Biochemist: A proline in one of the target's loops sits in the middle of this site, beside a histidine. The target is a DUF4280 domain-containing protein, and the binder is a nanobody, numbered sequentially along its chain.

Target: MSGFLLNTGSTLLCPHAGQVSIITTNVRVKVDGQPAVTFSDTYLVSGCPFTIPPSKPQPCVKVQWLVPATRVRVGGQPVLLQSSSGLCQSAEQIPQGPPNVVMTQVRVKGT

Starting nanobody: QVQLQESGGGLVQPGGSLRLSCAASGTDFEYYAQGWYRQAPGKERELVASINNYGRARYAESVEGRFTISRDNVKNTLYLQMNSLKPEDTAMYYCRDYLTQSWGQGTQVTVSS

Backbone model:
Amino acid sequence: MSGFLLNTGSTLLCPHAGQVSIITTNVRVKVDGQPAVTFSDTYLVSGCPFTIPPSKPQPCVKVQWLVPATRVRVGGQPVLLQSSSGLCQSAEQIPQGPPNVVMTQVRVKGT
Amino acid sequence: QVQLQESGGGLVQPGGSLRLSCAASGTDFEYYAQGWYRQAPGKERELVASINNYGRARYAESVEGRFTISRDNVKNTLYLQMNSLKPEDTAMYYCRDYLTQSWGQGTQVTVSS
Repeated sequence: MSGFLLNTGSTLLCPHAGQVSIITTNVRVKVDGQPAVTFSDTYLVSGCPFTIPPSKPQPCVKVQWLVPATRVRVGGQPVLLQSSSGLCQSAEQIPQGPPNVVMTQVRVKGT
Repeated sequence: QVQLQESGGGLVQPGGSLRLSCAASGTDFEYYAQGWYRQAPGKERELVASINNYGRARYAESVEGRFTISRDNVKNTLYLQMNSLKPEDTAMYYCRDYLTQSWGQGTQVTVSS
């Protein structure tokens, strides 16, 4: 699957519109002016409002990626693409649904 | 099966207003976030606004202050109120459900004098 690369400026949301923060050690390889992000980087969710009805909180707290790029790598790690698949998870590691890439750079595609 | 149906698009003069609707069925609408997106010819589809299940909204900078996203959980309907429309807002507008990642068919908005 091809798609535009994610970088530290990409906007990702959980299925409940919690914001994903990307923590990477890559400072060298940039895509559209910001560091590319990889399968091994850390993806944390904040501000997820999800509760199990009637009121038990079970917010998304992290993203676990499943299918990264197959060819493009940074520091030996596959990059992530807008077409990459993963799961947002609660603190108990219960799947909450996919991450949604709602914005990323549009200059560089990969596979 | 999730179905999303947009309506409310049309031709409008600059400075005018439109209200888009997206009727959803086959989804747990009240528990998940949704968004409005748009795609102009030759451009990538871009986020316009998103809203979580409690009504907290996020907007693209280009529409903030002019557009308002809202939702009606009784009717399972997502809305986009578009005011002070500009020619640059001309696009096909789509709604999206963030759990299923489904898209609607789109509704055309054309802003021209």

Structural biologist: That proline is the target's P15, which the nanobody meets with CDR1 and CDR3. Every structure and outcome here is computed, and nothing is measured.

Biochemist: The first trial is Y32L/Y98F. Y32, in CDR1, rests on the target's P15 and H16. Y98, in CDR3, touches target P15 and N100 and makes a backbone hydrogen bond to the latter.

Structural biologist: The pair is predicted to destabilize the complex greatly, leaving no reliable pose. One ring and both hydroxyls go at once, so neither substitution can be singled out.

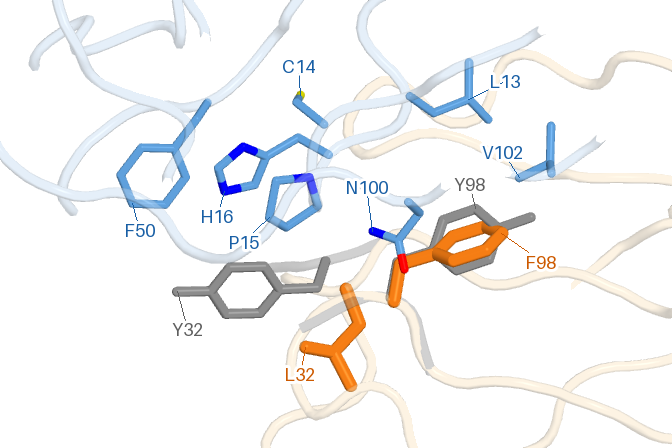
Y32L/Y98F laid onto the earlier pose near target P15, H16 and N100, with old side chains gray, new ones orange and target residues blue. Here and below, any dashes link polar atoms that lie close in one sampled model; the text counts only contacts that most of the models share.

Biochemist: What about Y98H alone, against the same proline and asparagine?

Structural biologist: Predicted affinity decreases, and the binding geometry is uncertain. Histidine's smaller, more polar ring may cover the proline less well.

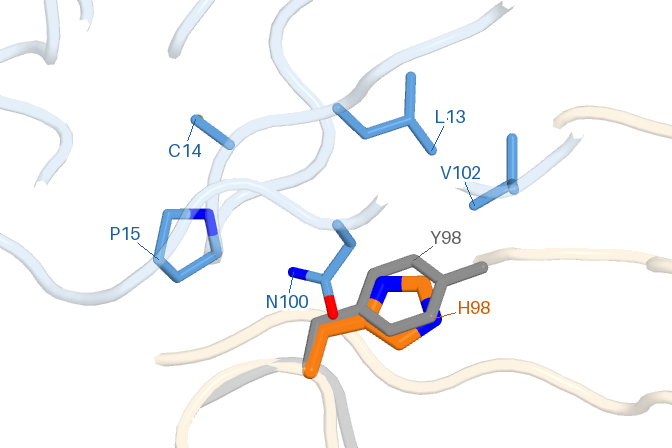
Y98H with target L13, P15, N100 and V102.

Biochemist: Next is A33Y/N52M. A33 forms a backbone-to-backbone hydrogen bond with target P15 and lies against H16 and A17. N52, in CDR2, grazes target H16, A17 and P49.

Structural biologist: The modelled interaction gets much weaker, with no dependable placement. Both side chains grow, so either could crowd the target's loop.

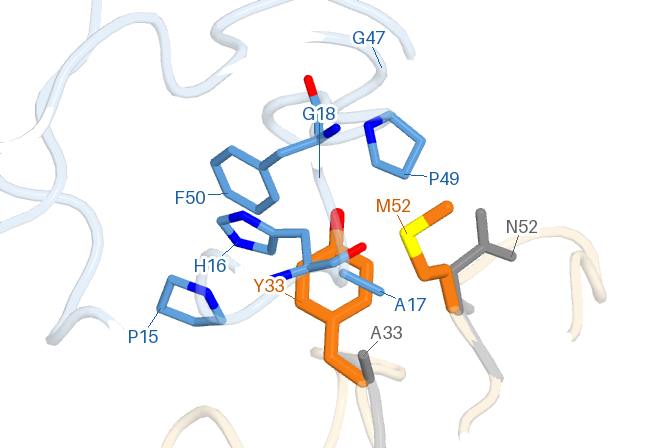
A33Y/N52M laid onto the earlier pose near target P15, H16, A17 and P49.

Biochemist: And Y98V, replacing the tyrosine that meets target P15 and N100?

Structural biologist: It is predicted to bind far more weakly, in no well-defined orientation. Valine is hydrophobic but probably too short to fill the ring's place.

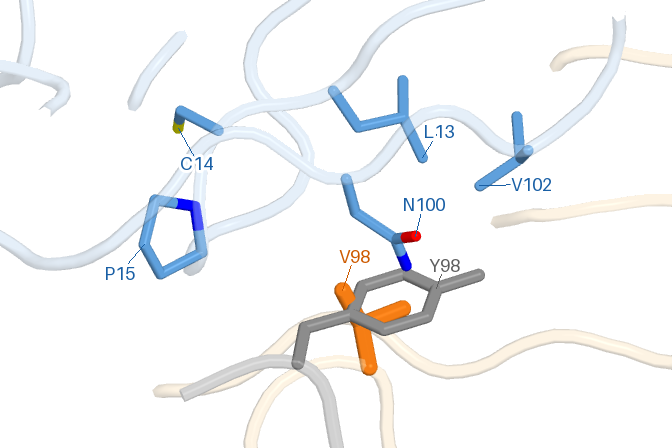
Y98V with target L13, P15 and N100.

Biochemist: Y98L offers those target residues a longer aliphatic chain.

Structural biologist: Predicted affinity decreases, though less than with valine, and the pose remains doubtful. Leucine has more reach but lacks a flat face, so I infer that a large aromatic ring fits best.

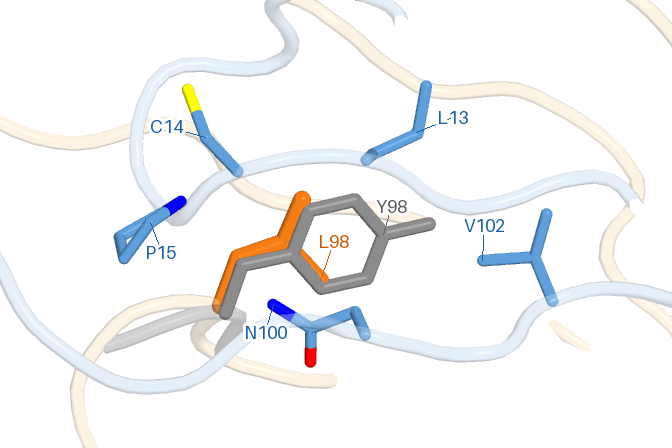
Y98L with target L13, P15 and N100.

Biochemist: What does Y32A do, trimming the side chain on target P15 and H16 to a methyl?

Structural biologist: It is predicted to destabilize the complex severely, and no trustworthy pose emerges. Aromatic rings stack well on proline, and losing that surface could also explain the trial containing Y32L.

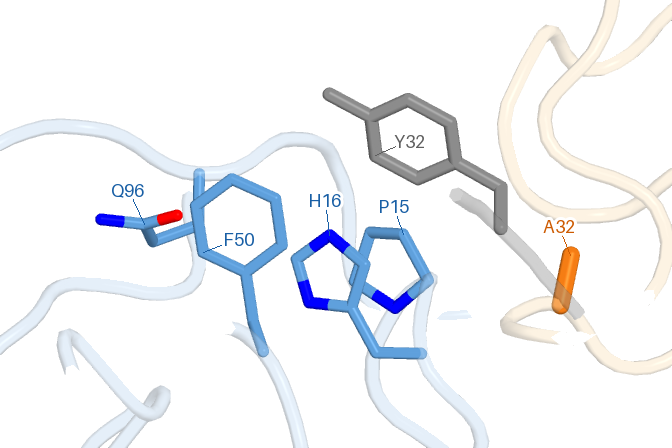
Y32A with target P15, H16 and F50.

Biochemist: Now A33P/N53V. A33 has that backbone bond to target P15, while N53, in CDR2, only brushes target P49.

Structural biologist: The modelled interaction gets much weaker, and the arrangement is unresolved. Proline has no backbone NH to donate, which could break the bond to P15, but the valine may contribute too.

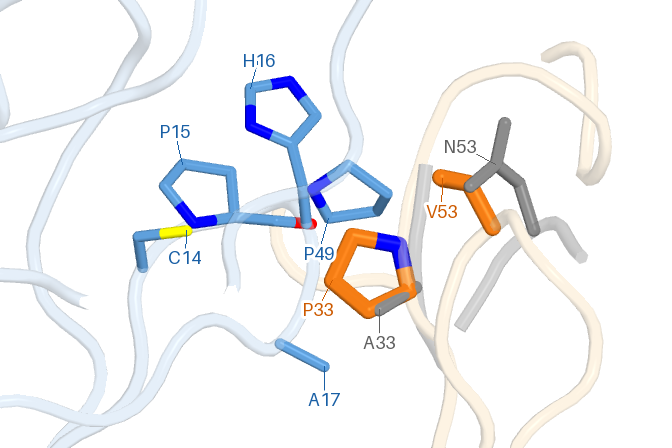
A33P/N53V laid onto the earlier pose near target P15, H16 and P49.

Biochemist: Y32G/L99D changes the ring on target P15 and H16, along with a CDR3 leucine that skims target P15, Q96, G97 and P98.

Structural biologist: Predicted affinity decreases sharply, without a credible pose. Removing the ring may be enough, judging by Y32A, although aspartate also brings a charge to a largely nonpolar patch.

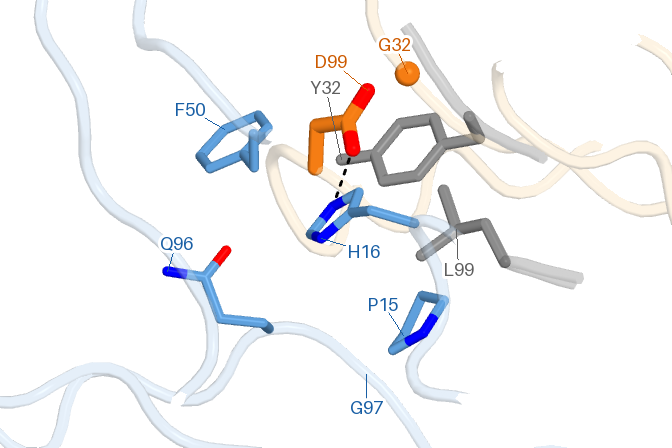
Y32G/L99D with target P15, H16, Q96 and G97.

Biochemist: How does N53W fare, given the asparagine's faint contact with target P49?

Structural biologist: The nanobody is predicted to bind far more weakly and cannot be placed with confidence. The old contact doesn't explain that; perhaps tryptophan crowds the site or distorts CDR2.

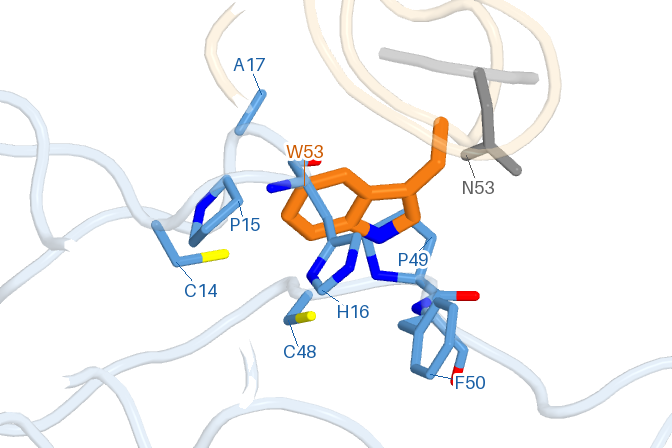
N53W laid onto the earlier pose near target H16, P49 and F50.

Biochemist: Y31R replaces a CDR1 tyrosine lying against target P53.

Structural biologist: The modelled interaction gets much weaker, with the pose in doubt. A flexible, charged chain is probably a poor substitute for a ring on that hydrophobic loop.

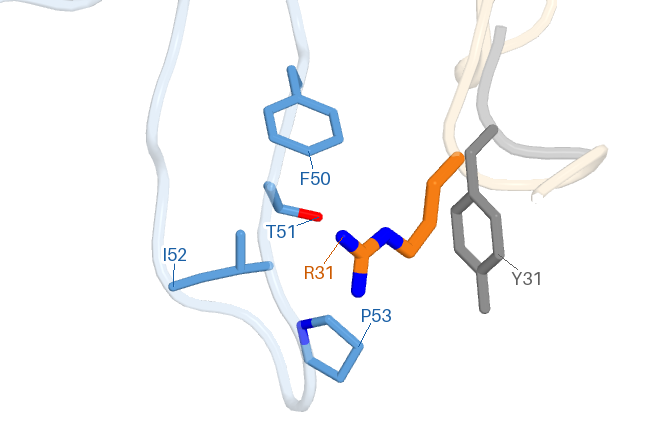
Y31R with target F50, I52 and P53.

Biochemist: And R58K, where the CDR2 arginine hydrogen-bonds to target Q19?

Structural biologist: It is predicted to destabilize the complex, and its contacts can't be read reliably. Lysine keeps the charge, so arginine's reach and hydrogen-bonding geometry may be what matters.

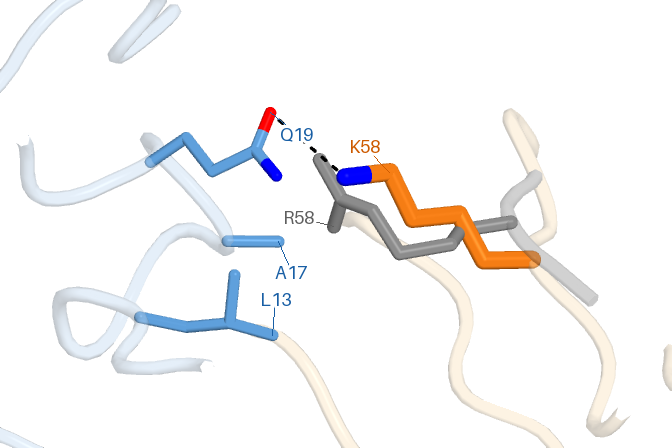
R58K with target L13, A17 and Q19.

Biochemist: Next is L99Y, at the leucine that skims target P15 and Q96 through P98.

Structural biologist: Predicted affinity increases, making this the incumbent. The tyrosine lies against target P15, Q96 and G97. Glycine leaves the backbone exposed, and a flat ring plausibly covers it better than leucine does.

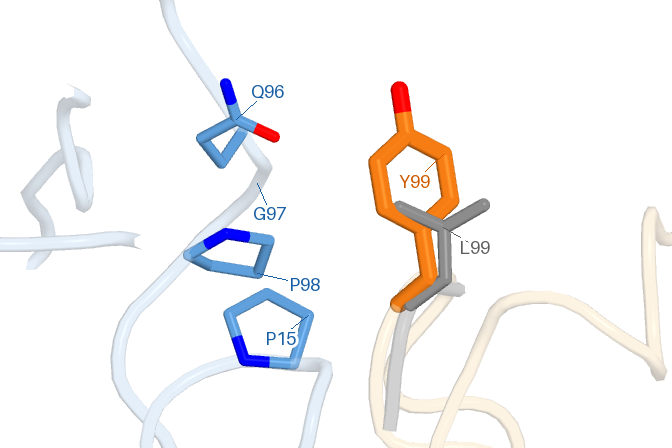
L99Y with target P15, Q96, G97 and P98.

Biochemist: On that background comes N52S/Y98F. N52 grazes target H16, A17 and P49. Y98 now touches target L13, P15, N100 and V102, with its backbone bond to N100.

Structural biologist: Together they are predicted to stabilize the complex, and both join the incumbent. S52 makes the same light contacts, while F98 keeps L13, P15, N100 and the backbone bond. The contacts don't explain the gain or apportion it. The tyrosine's hydroxyl does look dispensable, which points to Y32L in the first trial.

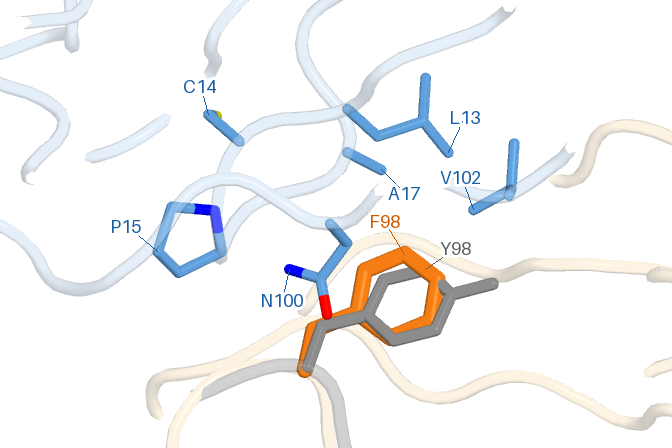
Y98F with target L13, P15, N100 and V102.

Biochemist: Then S52Y/Y54H. The serine is just within reach of target H16, A17 and P49. Y54, also in CDR2, rests on target P49 and hydrogen-bonds to T51.

Structural biologist: This variant is predicted to bind far more weakly than the incumbent, with no convincing pose. Bulk at position 52 is a suspect, as with methionine, but neither substitution is isolated here.

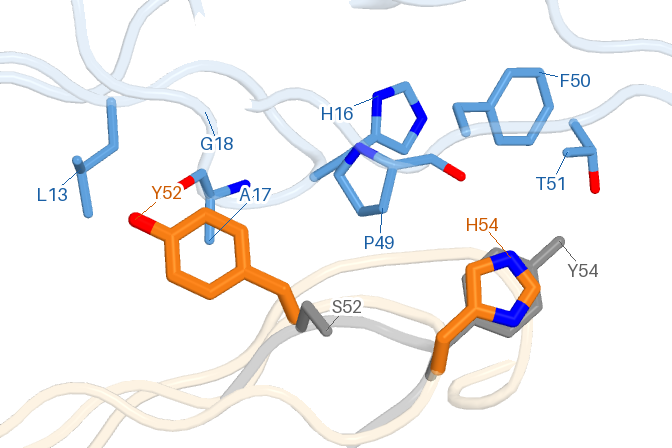
S52Y/Y54H laid onto the earlier pose near target H16, A17, P49 and T51.

Biochemist: What about S50L? That CDR2 serine hardly reaches target L13.

Structural biologist: The modelled interaction gets stronger, so the incumbent takes on S50L. The new leucine nestles against target L13, probably burying hydrophobic surface that serine leaves uncovered.

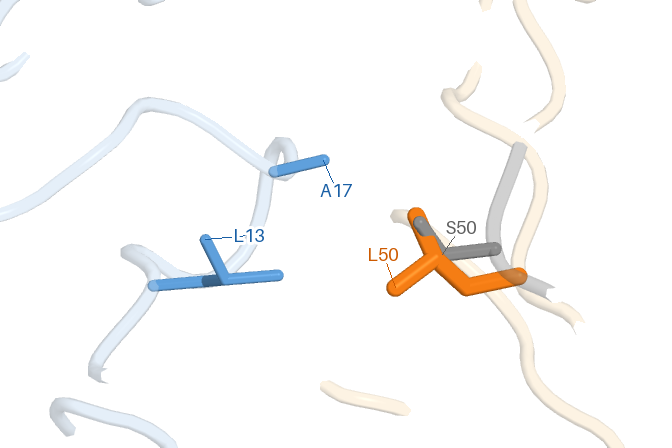
S50L with target L13 and A17.

Biochemist: Now Y54H alone. The tyrosine sits on target P49 and hydrogen-bonds to both the side chain and backbone of T51.

Structural biologist: Predicted affinity is essentially unchanged, and the incumbent keeps tyrosine. Histidine stays on P49 and trades the T51 bonds for one to the P49 backbone, which may compensate. That makes S52Y the likelier cause of the earlier pair's loss.

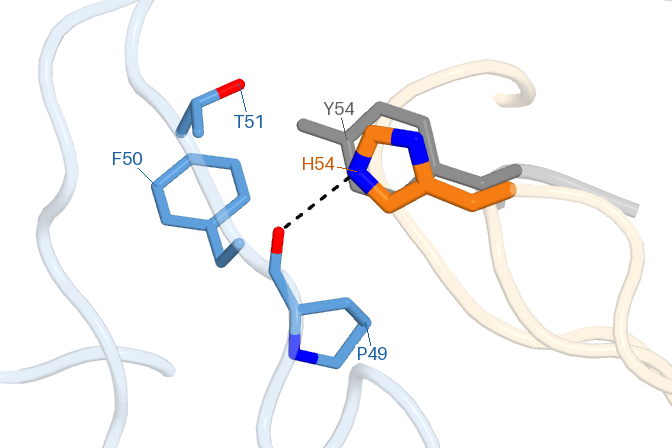
Y54H with target P49, F50 and T51.

Biochemist: Q101E alters a CDR3 glutamine that touches target P98 and hydrogen-bonds to target N100 and the backbone of P99.

Structural biologist: It is predicted to bind more weakly. Glutamate keeps the P98 contact but loses both bonds, even as the nanobody's R58 gains one to the backbone of target A17. A backbone carbonyl needs a donor, which glutamine's amide supplies and a carboxylate cannot, so that is the likely cause.

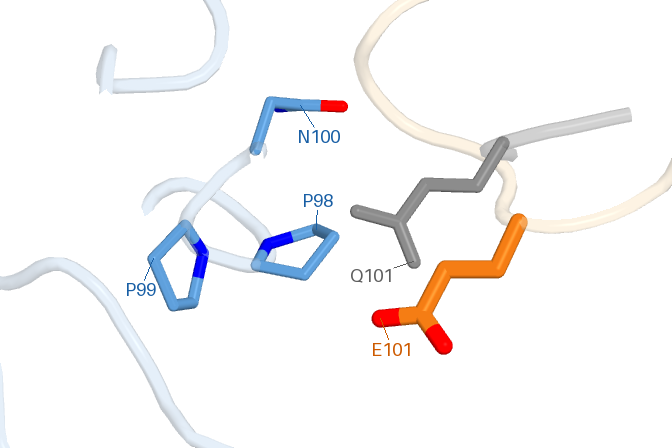
Q101E with target P98, P99 and N100.

Biochemist: And A33L, at the alanine bonded to target P15 and lying against H16 and A17?

Structural biologist: Predicted affinity decreases steeply. Leucine keeps the backbone bond and A17, and exchanges H16 for target L13. The nanobody's Y99 gains contact with P15, but F98 loses L13 and P15, and framework E44 loses target V106. The extra bulk seems to displace F98, and crowding would fit A33Y too.

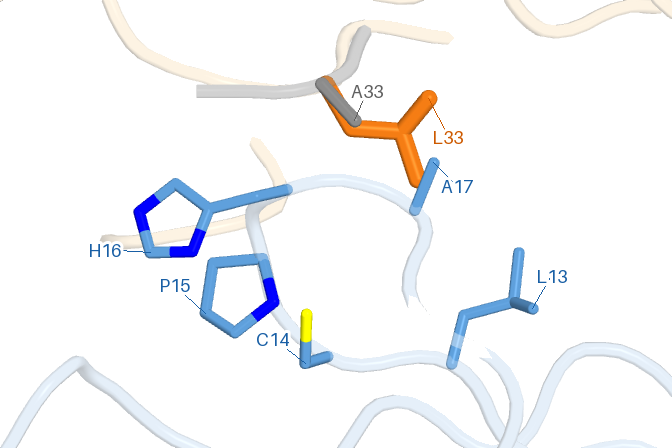
A33L with target L13, P15, H16 and A17.

Biochemist: Which design is best overall?

Structural biologist: The one carrying S50L/N52S/Y98F/L99Y. It has a confidently modelled interface and is predicted to bind far more tightly than the start.

Final nanobody: QVQLQESGGGLVQPGGSLRLSCAASGTDFEYYAQGWYRQAPGKERELVALISNYGRARYAESVEGRFTISRDNVKNTLYLQMNSLKPEDTAMYYCRDFYTQSWGQGTQVTVSS

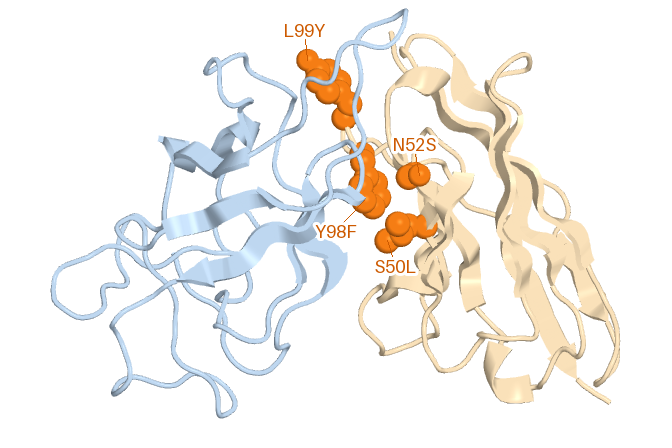
The whole final complex, with the target pale blue, the nanobody pale orange and side chains that differ from the start as orange spheres.

Biochemist: So what does this target want from a binder?

Structural biologist: The predictions favor aromatic rings around the target's P15: the binder's Y32 on P15 and H16, F98 across L13, P15, N100 and V102, and Y99 on Q96 and G97. A small A33 leaves room while its backbone bonds to P15. L50 covers target L13, and framework E44 and L47 add contacts that no substitution tests.

Around that core, they favor Y31, which ends up on target F50, tyrosine or histidine at 54 against target P49, arginine over lysine at 58, and glutamine at 101 to bond with target P99 and N100. They argue against bulk at 33, 53 and probably 52, against losing the ring at 31, 32 or 98, and against an acid at 101.